The target is an acylphosphatase from Halanaerobiales.

Target sequence: MESKVRKHLYISGHVQGVGFRWYTNQQANNLGITGWVKNLNDGRVEAVLVGDKLKVNKMIDLIKQGSPLSEVEDLEIIDEEFQDEFSKFKVKY

Starting antibody Fv, numbered sequentially along each chain: VH: QVQLQESGPGLVKPSETLSLTCTVSGGSINTDEYILTWIRQSPGKGLEWIGHILDRRITIYNPSLKSRLTISIDTSKTQFSLKLSSVTAADTAIYYCVRSSENGDEEIWGQGTMVTVSS VL: DIQMTQSPSSLSASVGDRVTITCQASQDIGKFLNWYQQKPGKAPKLLIYDASRLLTGVPSRFSGSGSGTDFTFTISSLQPEDIATYFCQHVDILYSAFGGGTKVEIK

Backbone model:
């Protein structure tokens, strides 16, 4: 059985106004990851990723790469208790 | 109900600039939430993506049209626009404007407007 | 640039038949593929996004599957109102391309 994880991310850099949420949503759905992504008022992007450990780790690598127009400068990752609380991945506003 | 309506001249002379406006009623063109797209359709080339505006004001163009193309937004009028310079008969098409959500689960098309490039 | 090759270009089927349309991308596009229905004189209408997700209000007889380069669109039981041309589309931040379309007619 595959290990399920929940990771909470705070993403810093030139990450707003560069298609980052659309990119993140597309990649997460492609990998079968649930959760959400949103812009924060302080200019960061916040995301919650829930799914298979290997798929979530791949998703984090894609987030570090960022959307084609972005520049990810820092990534804070917080491990949280898995709760299987999401049915899909969504962009939040 | 959200509706999109293309407007502009239906006939444009070769070498001139094609200019279209999409007016959105009953909804938002906030590009923080929506992707705003121009697409055209012709008998010879089928459906062709022209370009889109997303994530506030990022504009991405089809490489084949990029050198002649400007897409812009006027949020105060709830409108976005297309200008295509130096047109030829190959630019004759039905032009559509489209509003999509970043989640992929909402998409609304205008009815389309026919633009003919002819002397 | 990504090319979308759609087949067949046209088909005829009877009411109640299963209809299958395929779309092939020139490179791996993950699940970033949409399916559209276009009736004569009308704009295209989005039916399926992310390869397999039905839009709200789309009848369950429509389905999509696939990932990577090979995608399938299916109408499980063709109805008279399904006469239309169907298109696939790849779209991401930098680019979008449509398939050539499949015209579906009733015998």
């Amino acid at each position: 059985m595959e290990s399920k994880v929940r990771k909470h991310l705070y993403i810093s850099g030139h990450v707003q106004g560069v298609g980052f949420r659309w990119y993140t949503n597309q990649q997460a759905n492609n990998l079968g990851i649930t959760g959400w992504v949103k812009n924060l008022n302080d200019g960061r992007v916040e995301a919650v990723l829930v799914g298979d450990k290997l798929k979530v780790n791949k998703m984090i690598d894609l987030i570090k790469q960022g959307s084609p127009l972005s520049e990810v400068e820092d990534l804070e990752i917080i491990d949280e208790e898995f709760q299987d609380e999401f049915s899909k991945f969504k962009v939040k506003y | 109900q959200v509706q999109l309506q293309e407007s502009g001249p239906g006939l444009v002379k070769p070498s001139e600039t094609l200019s279209l406006t999409c007016t959105v009623s009953g909804g938002s063109i906030n590009t923080d939430e929506y992707i705003l797209t121009w697409i055209r359709q012709s008998p010879g080339k089928g459906l062709e993506w022209i370009g889109h505006i997303l994530d506030r004001r990022i504009t991405i163009y089809n490489p084949s049209l990029k050198s002649r193309l400007t897409i812009s937004i006027d949020t105060s009028k709830t409108q976005f626009s297309l200008k295509l310079s130096s047109v030829t008969a190959a630019d004759t098409a039905i032009y559509y404007c489209v509003r999509s959500s970043e989640n992929g689960d909402e998409e609304i098309w205008g009815q389309g407007t026919m633009v003919t490039v002819s002397s | 640039d990504i090319q979308m090759t759609q087949s067949p270009s046209s088909l005829s089927a009877s009411v109640g038949d299963r209809v299958t349309i395929t779309c092939q991308a020139s490179q791996d596009i993950g699940k970033f593929l949409n399916w559209y229905q276009q009736k004569p004189g009308k704009a295209p209408k989005l039916l399926i996004y992310d390869a397999s997700r039905l839009l709200t209000g789309v009848p369950s007889r429509f389905s999509g599957s696939g990932s990577g380069t090979d995608f399938t669109f299916t109408i499980s039981s063709l109805q008279p109102e399904d006469i239309a041309t169907y298109f696939c589309q790849h779209v991401d931040i930098l680019y979008s391309a449509f398939g050539g379309g499949t015209k579906v007619e009733i015998k």

All structures here are computer models, and every effect on binding is predicted from them rather than measured.

## Round 1

Q: What does VH D32->R do in CDR-H1?

A: It is expected to bind about as well as the parent, the starting design, and is not kept. The salt bridge to target R21 goes, but the backbone hydrogen bond to that residue survives, suggesting that the charge pair is dispensable.

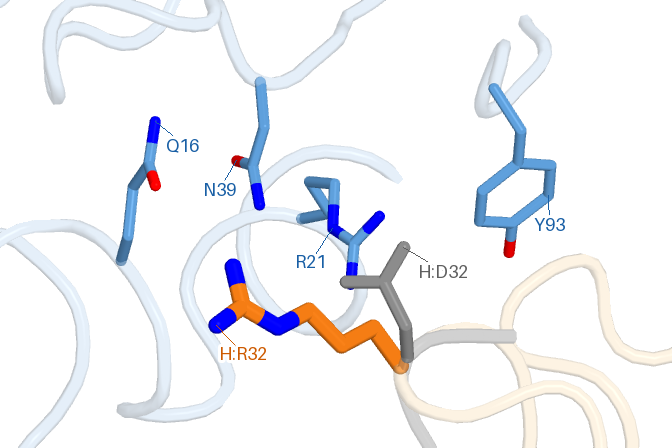
VH D32->R near target Q16, R21, N39 and Y93, with the old side chain gray, the new one orange and target residues blue. The close-ups each come from a single predicted structure, whose polar contacts are dashed; the discussion ignores those that don't recur across predictions.

## Round 2

Q: How does VH E102->M fare in CDR-H3?

A: This variant is expected to be a stronger binder and becomes the parent. Glutamate made a salt bridge with target R21 and a hydrogen bond to Y93. Methionine gives up both and packs against target R21 and V91, keeping the W22 contact and the backbone bond to N25. A flexible, nonpolar chain probably suits this spot better than a charge that is costly to bury.

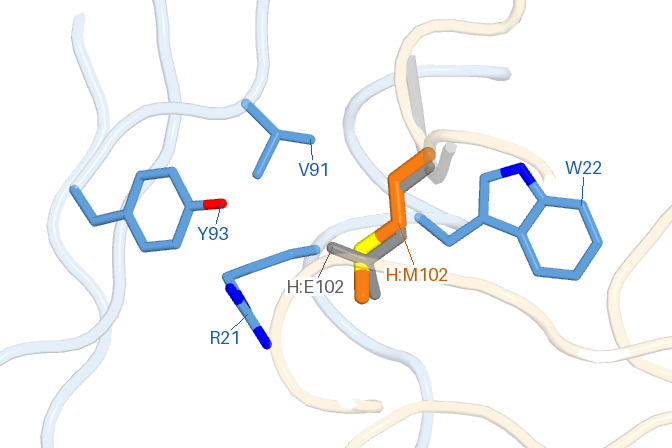
VH E102->M with target R21, W22, V91 and Y93.

## Round 3

Q: What comes of VH D55->F/N103->T, in CDR-H2 and CDR-H3?

A: A far weaker binder is expected, so the parent stays. VH D55 bonded to the backbone of target V18 and G19 and paired with R21, while VH N103 bonded to the backbone of target V91. The variant cannot be placed reliably on the target, and neither substitution can be blamed alone.

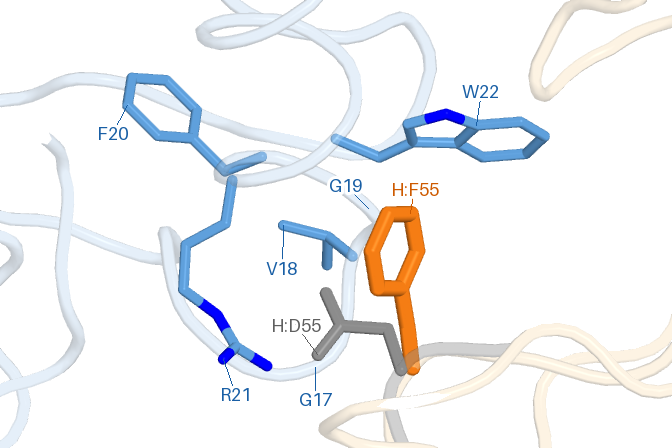
VH D55->F, laid onto the parent's pose, with target G17 through W22.

## Round 4

Q: What happens with VL D92->N in CDR-L3?

A: Expected binding is essentially unchanged, and the parent stays. Both side chains only graze target W22 and Q26, so the negative charge seems unimportant.

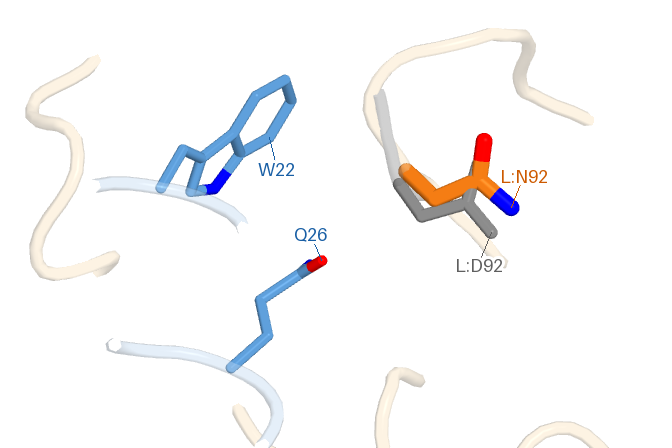
VL D92->N with target W22 and Q26.

## Round 5

Q: And VL R53->A in CDR-L2?

A: It is expected to be neither a stronger nor a weaker binder, and is set aside. Arginine brushes target N29 and K88, and alanine makes no lasting contact. This peripheral side chain apparently contributes little.

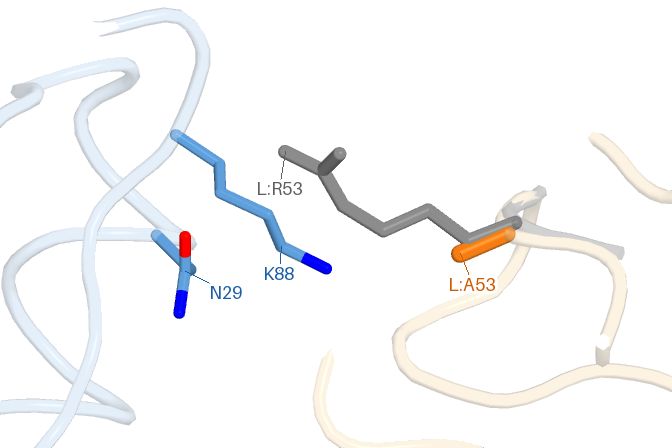
VL R53->A with target N29 and K88.

## Round 6

Q: What about VH E33->Q/VL I93->V, in CDR-H1 and CDR-L3?

A: The pair is expected to match the parent and is not kept. VH Q33 still rests against target Y93 and adds a backbone hydrogen bond to it. The shorter VL V93 keeps target W22 but loses G19 and Y23. The two effects may be small or may cancel.

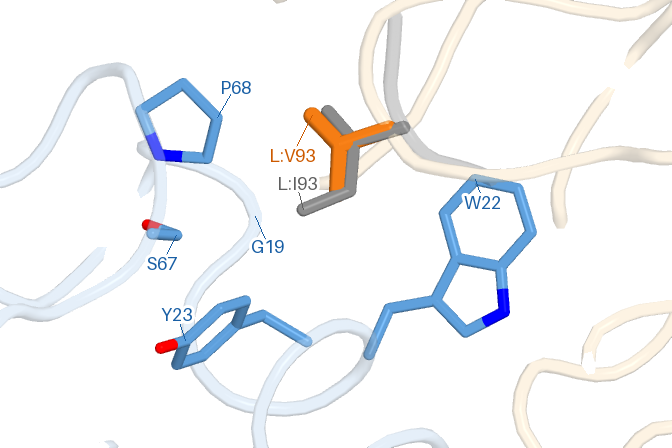
VL I93->V with target G19, W22, Y23, S67 and P68.

## Round 7

Q: How does VH N103->I in CDR-H3 compare?

A: It is expected to be a much weaker binder and is dropped. Asparagine lay against target K90 and V91 and bonded to the V91 backbone. Isoleucine's side chain cannot hydrogen bond and only skims target N25 and V91, while neighbouring VH M102 loses its bond to N25. The amide probably anchors the loop to this target strand.

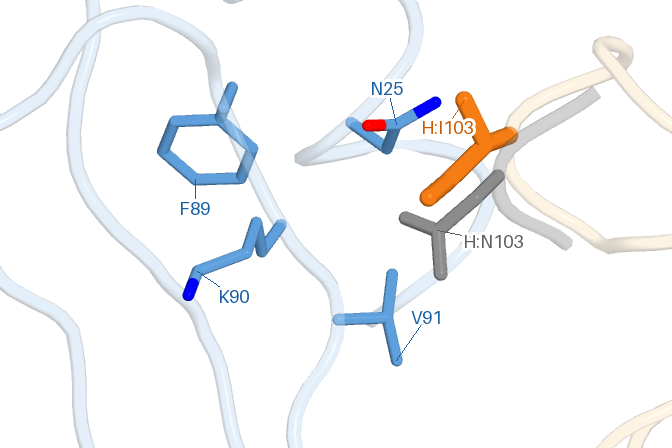
VH N103->I with target N25, F89, K90 and V91.

## Round 8

Q: What is the effect of VH R56->T in CDR-H2?

A: No real change in binding is expected, and the parent stands. Arginine's hydrogen bond to target Q16 disappears, and threonine hardly reaches G17. That bond seems to be worth little.

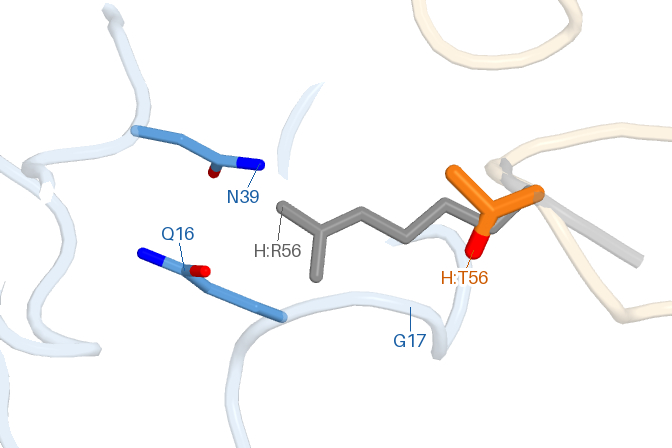
VH R56->T with target Q16, G17 and N39.

## Round 9

Q: Where does VL K31->N in CDR-L1 lead?

A: To what is expected to be a stronger binder, which becomes the parent. The backbone hydrogen bond to target N30 remains, and asparagine now also packs against that residue. A short, neutral amide may settle against this polar part of the helix more readily than a long, charged lysine.

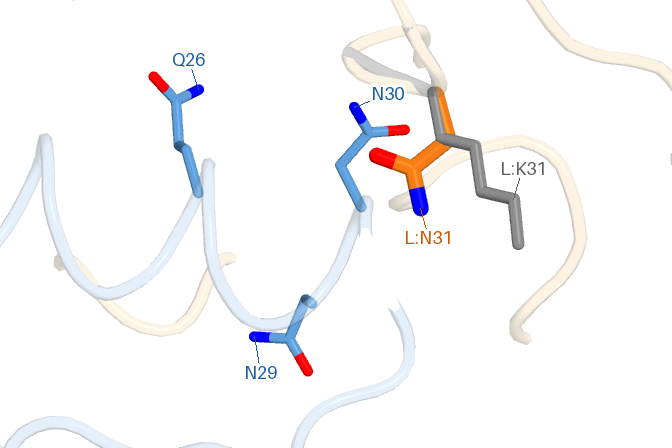
VL K31->N with target Q26, N29 and N30.

## Round 10

Q: What does VL L94->I do in CDR-L3?

A: Expected binding stays level, so leucine is retained. Both isomers sit against target P68, which appears to accept either nonpolar shape.

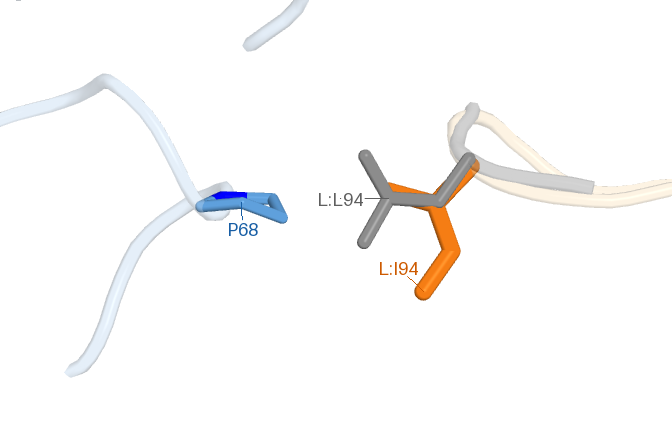
VL L94->I with target P68.

## Round 11

Q: How does VL D92->V fare in CDR-L3?

A: The result is expected to be a far weaker binder and is discarded. Valine loses aspartate's faint contacts with target W22 and Q26, and neighbouring VL I93 comes away from target G19, W22 and Y23. Since asparagine was tolerated, a small polar side chain may support a loop shape that branched, nonpolar valine disturbs.

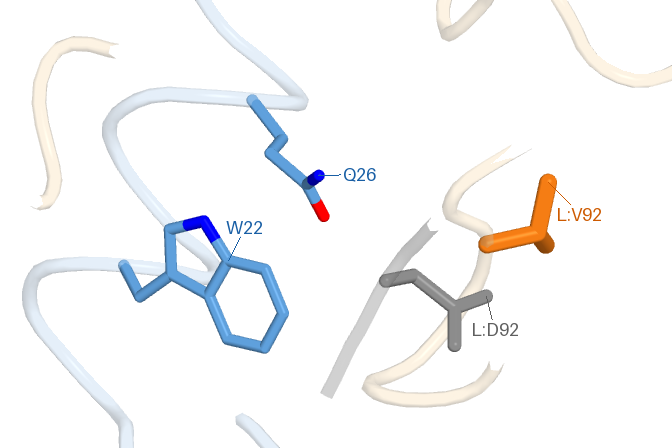
VL D92->V with target W22 and Q26.

## Round 12

Q: What comes of VH L54->F/VL I93->N, in CDR-H2 and CDR-L3?

A: Together they are expected to make a stronger binder, and both enter the parent. VH F54 keeps leucine's contact with target W22 and extends to G19. VL N93 gives up target W22 and Y23, but bonds to the G19 backbone and packs against G19 and P68. Glycine leaves its backbone accessible, which plausibly suits both a flat ring and an amide, though their separate contributions are unknown.

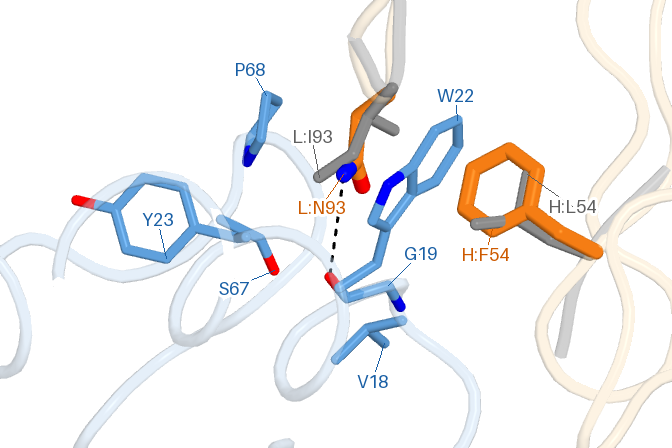
VH L54->F/VL I93->N with target V18, G19, W22, Y23, S67 and P68.

## Round 13

Q: What happens with VL V91->T in CDR-L3?

A: A much weaker binder is expected, and valine stays. Threonine keeps the backbone bond to target Q26 but loses the packing against W22, as does VH H52. The two residues are similar in shape, so the likely problem is a hydroxyl replacing a methyl beside the tryptophan ring.

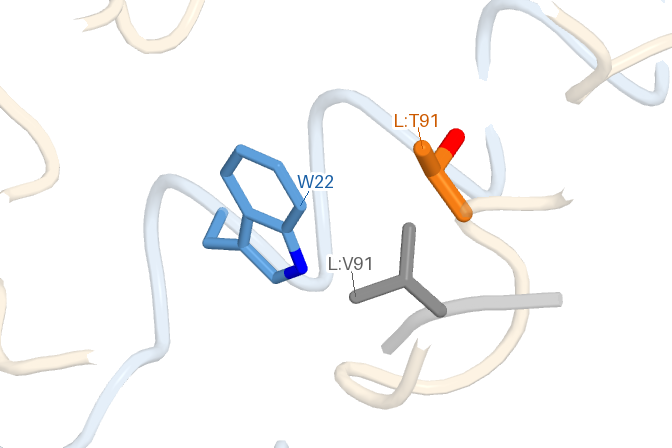
VL V91->T with target W22.

## Round 14

Q: And VH I35->F in CDR-H1?

A: This variant is expected to be a far weaker binder and is not kept. Phenylalanine still touches target W22, and VL D92 and N93 now pack against it too. However, VH H52 and F54 lose W22, and F54 also loses target G19. The larger ring probably crowds the pocket around the tryptophan.

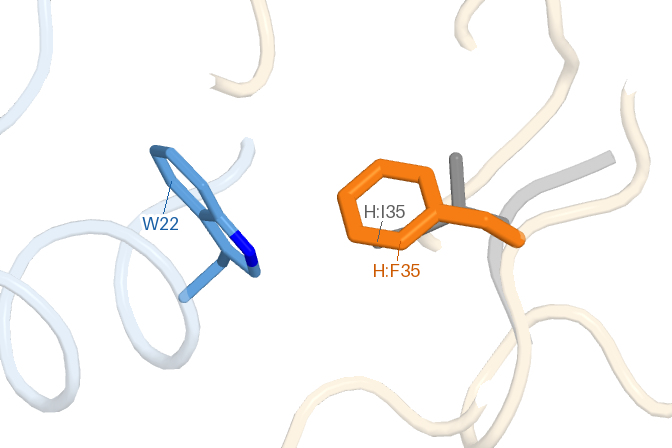
VH I35->F with target W22.

## Round 15

Q: How does VH D55->S in CDR-H2 compare?

A: It is expected to be a much weaker binder, so the parent stays. Aspartate's bonds to the target V18 and G19 backbone and its salt bridge to R21 vanish. The pose shifts, leaving serine just brushing target P68, and VH D32, R56 and I58 lose contacts too. The carboxylate likely holds the antibody in register on this loop, which would also fit round 3.

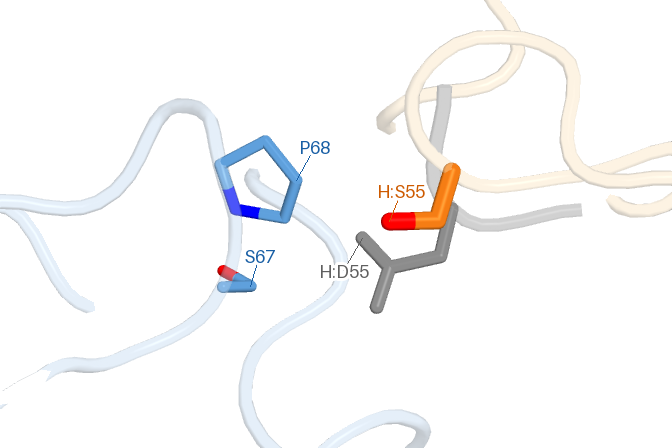
VH D55->S, with the parent laid onto the new pose, near target S67 and P68.

## Round 16

Q: What does VH D32->Y do in CDR-H1?

A: It is expected to bind on a par with the parent and is not adopted. Tyrosine keeps the backbone bond to target R21 and trades the salt bridge for packing against R21, N39 and Y93, while VH R56 loses its bond to target Q16. As in round 1, side-chain identity here seems to matter little.

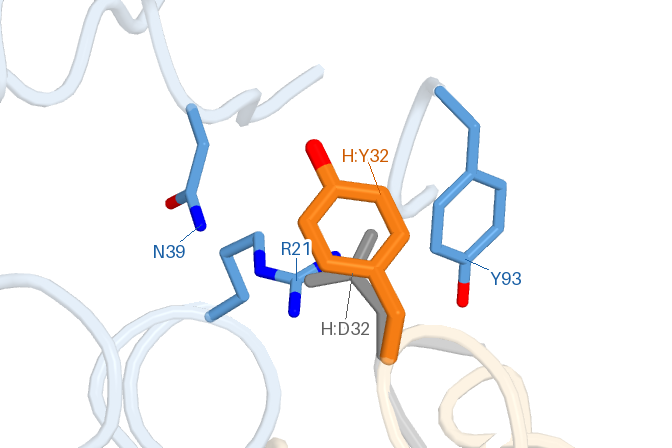
VH D32->Y with target R21, N39 and Y93.

## The overall best

The best design comes from round 12, carries VH L54->F/E102->M and VL K31->N/I93->N, and is expected to be a far stronger binder than the start, with a confidently modelled interface.

Final sequence: VH: QVQLQESGPGLVKPSETLSLTCTVSGGSINTDEYILTWIRQSPGKGLEWIGHIFDRRITIYNPSLKSRLTISIDTSKTQFSLKLSSVTAADTAIYYCVRSSMNGDEEIWGQGTMVTVSS VL: DIQMTQSPSSLSASVGDRVTITCQASQDIGNFLNWYQQKPGKAPKLLIYDASRLLTGVPSRFSGSGSGTDFTFTISSLQPEDIATYFCQHVDNLYSAFGGGTKVEIK

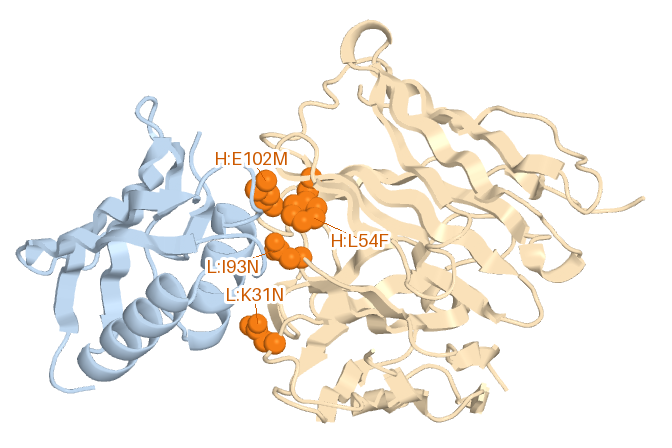
The final complex, with the target pale blue, the binder pale orange and the substituted side chains as orange spheres.

## What this target wants

The predictions favor a snug, largely nonpolar pocket around target W22, formed by VH I35, H52, F54 and M102 with VL V91. Avoid an aromatic ring at VH 35 or a hydroxyl at VL 91, and prefer methionine to glutamate at VH 102.

They also favor polar anchors to the target's backbone: the VH D55 carboxylate at V18 and G19, where it also pairs with R21, and the VH N103 amide at target V91. Avoid serine at the first and isoleucine at the second. VH F54 and VL N93 are favored as a pair around target G19, and asparagine at VL 31 beside target N30.

VL 92 does best with aspartate or asparagine rather than valine, despite making little contact. VH 32, VH 56, VL 53 and VL 94 tolerate the substitutions tried, with no predicted gain.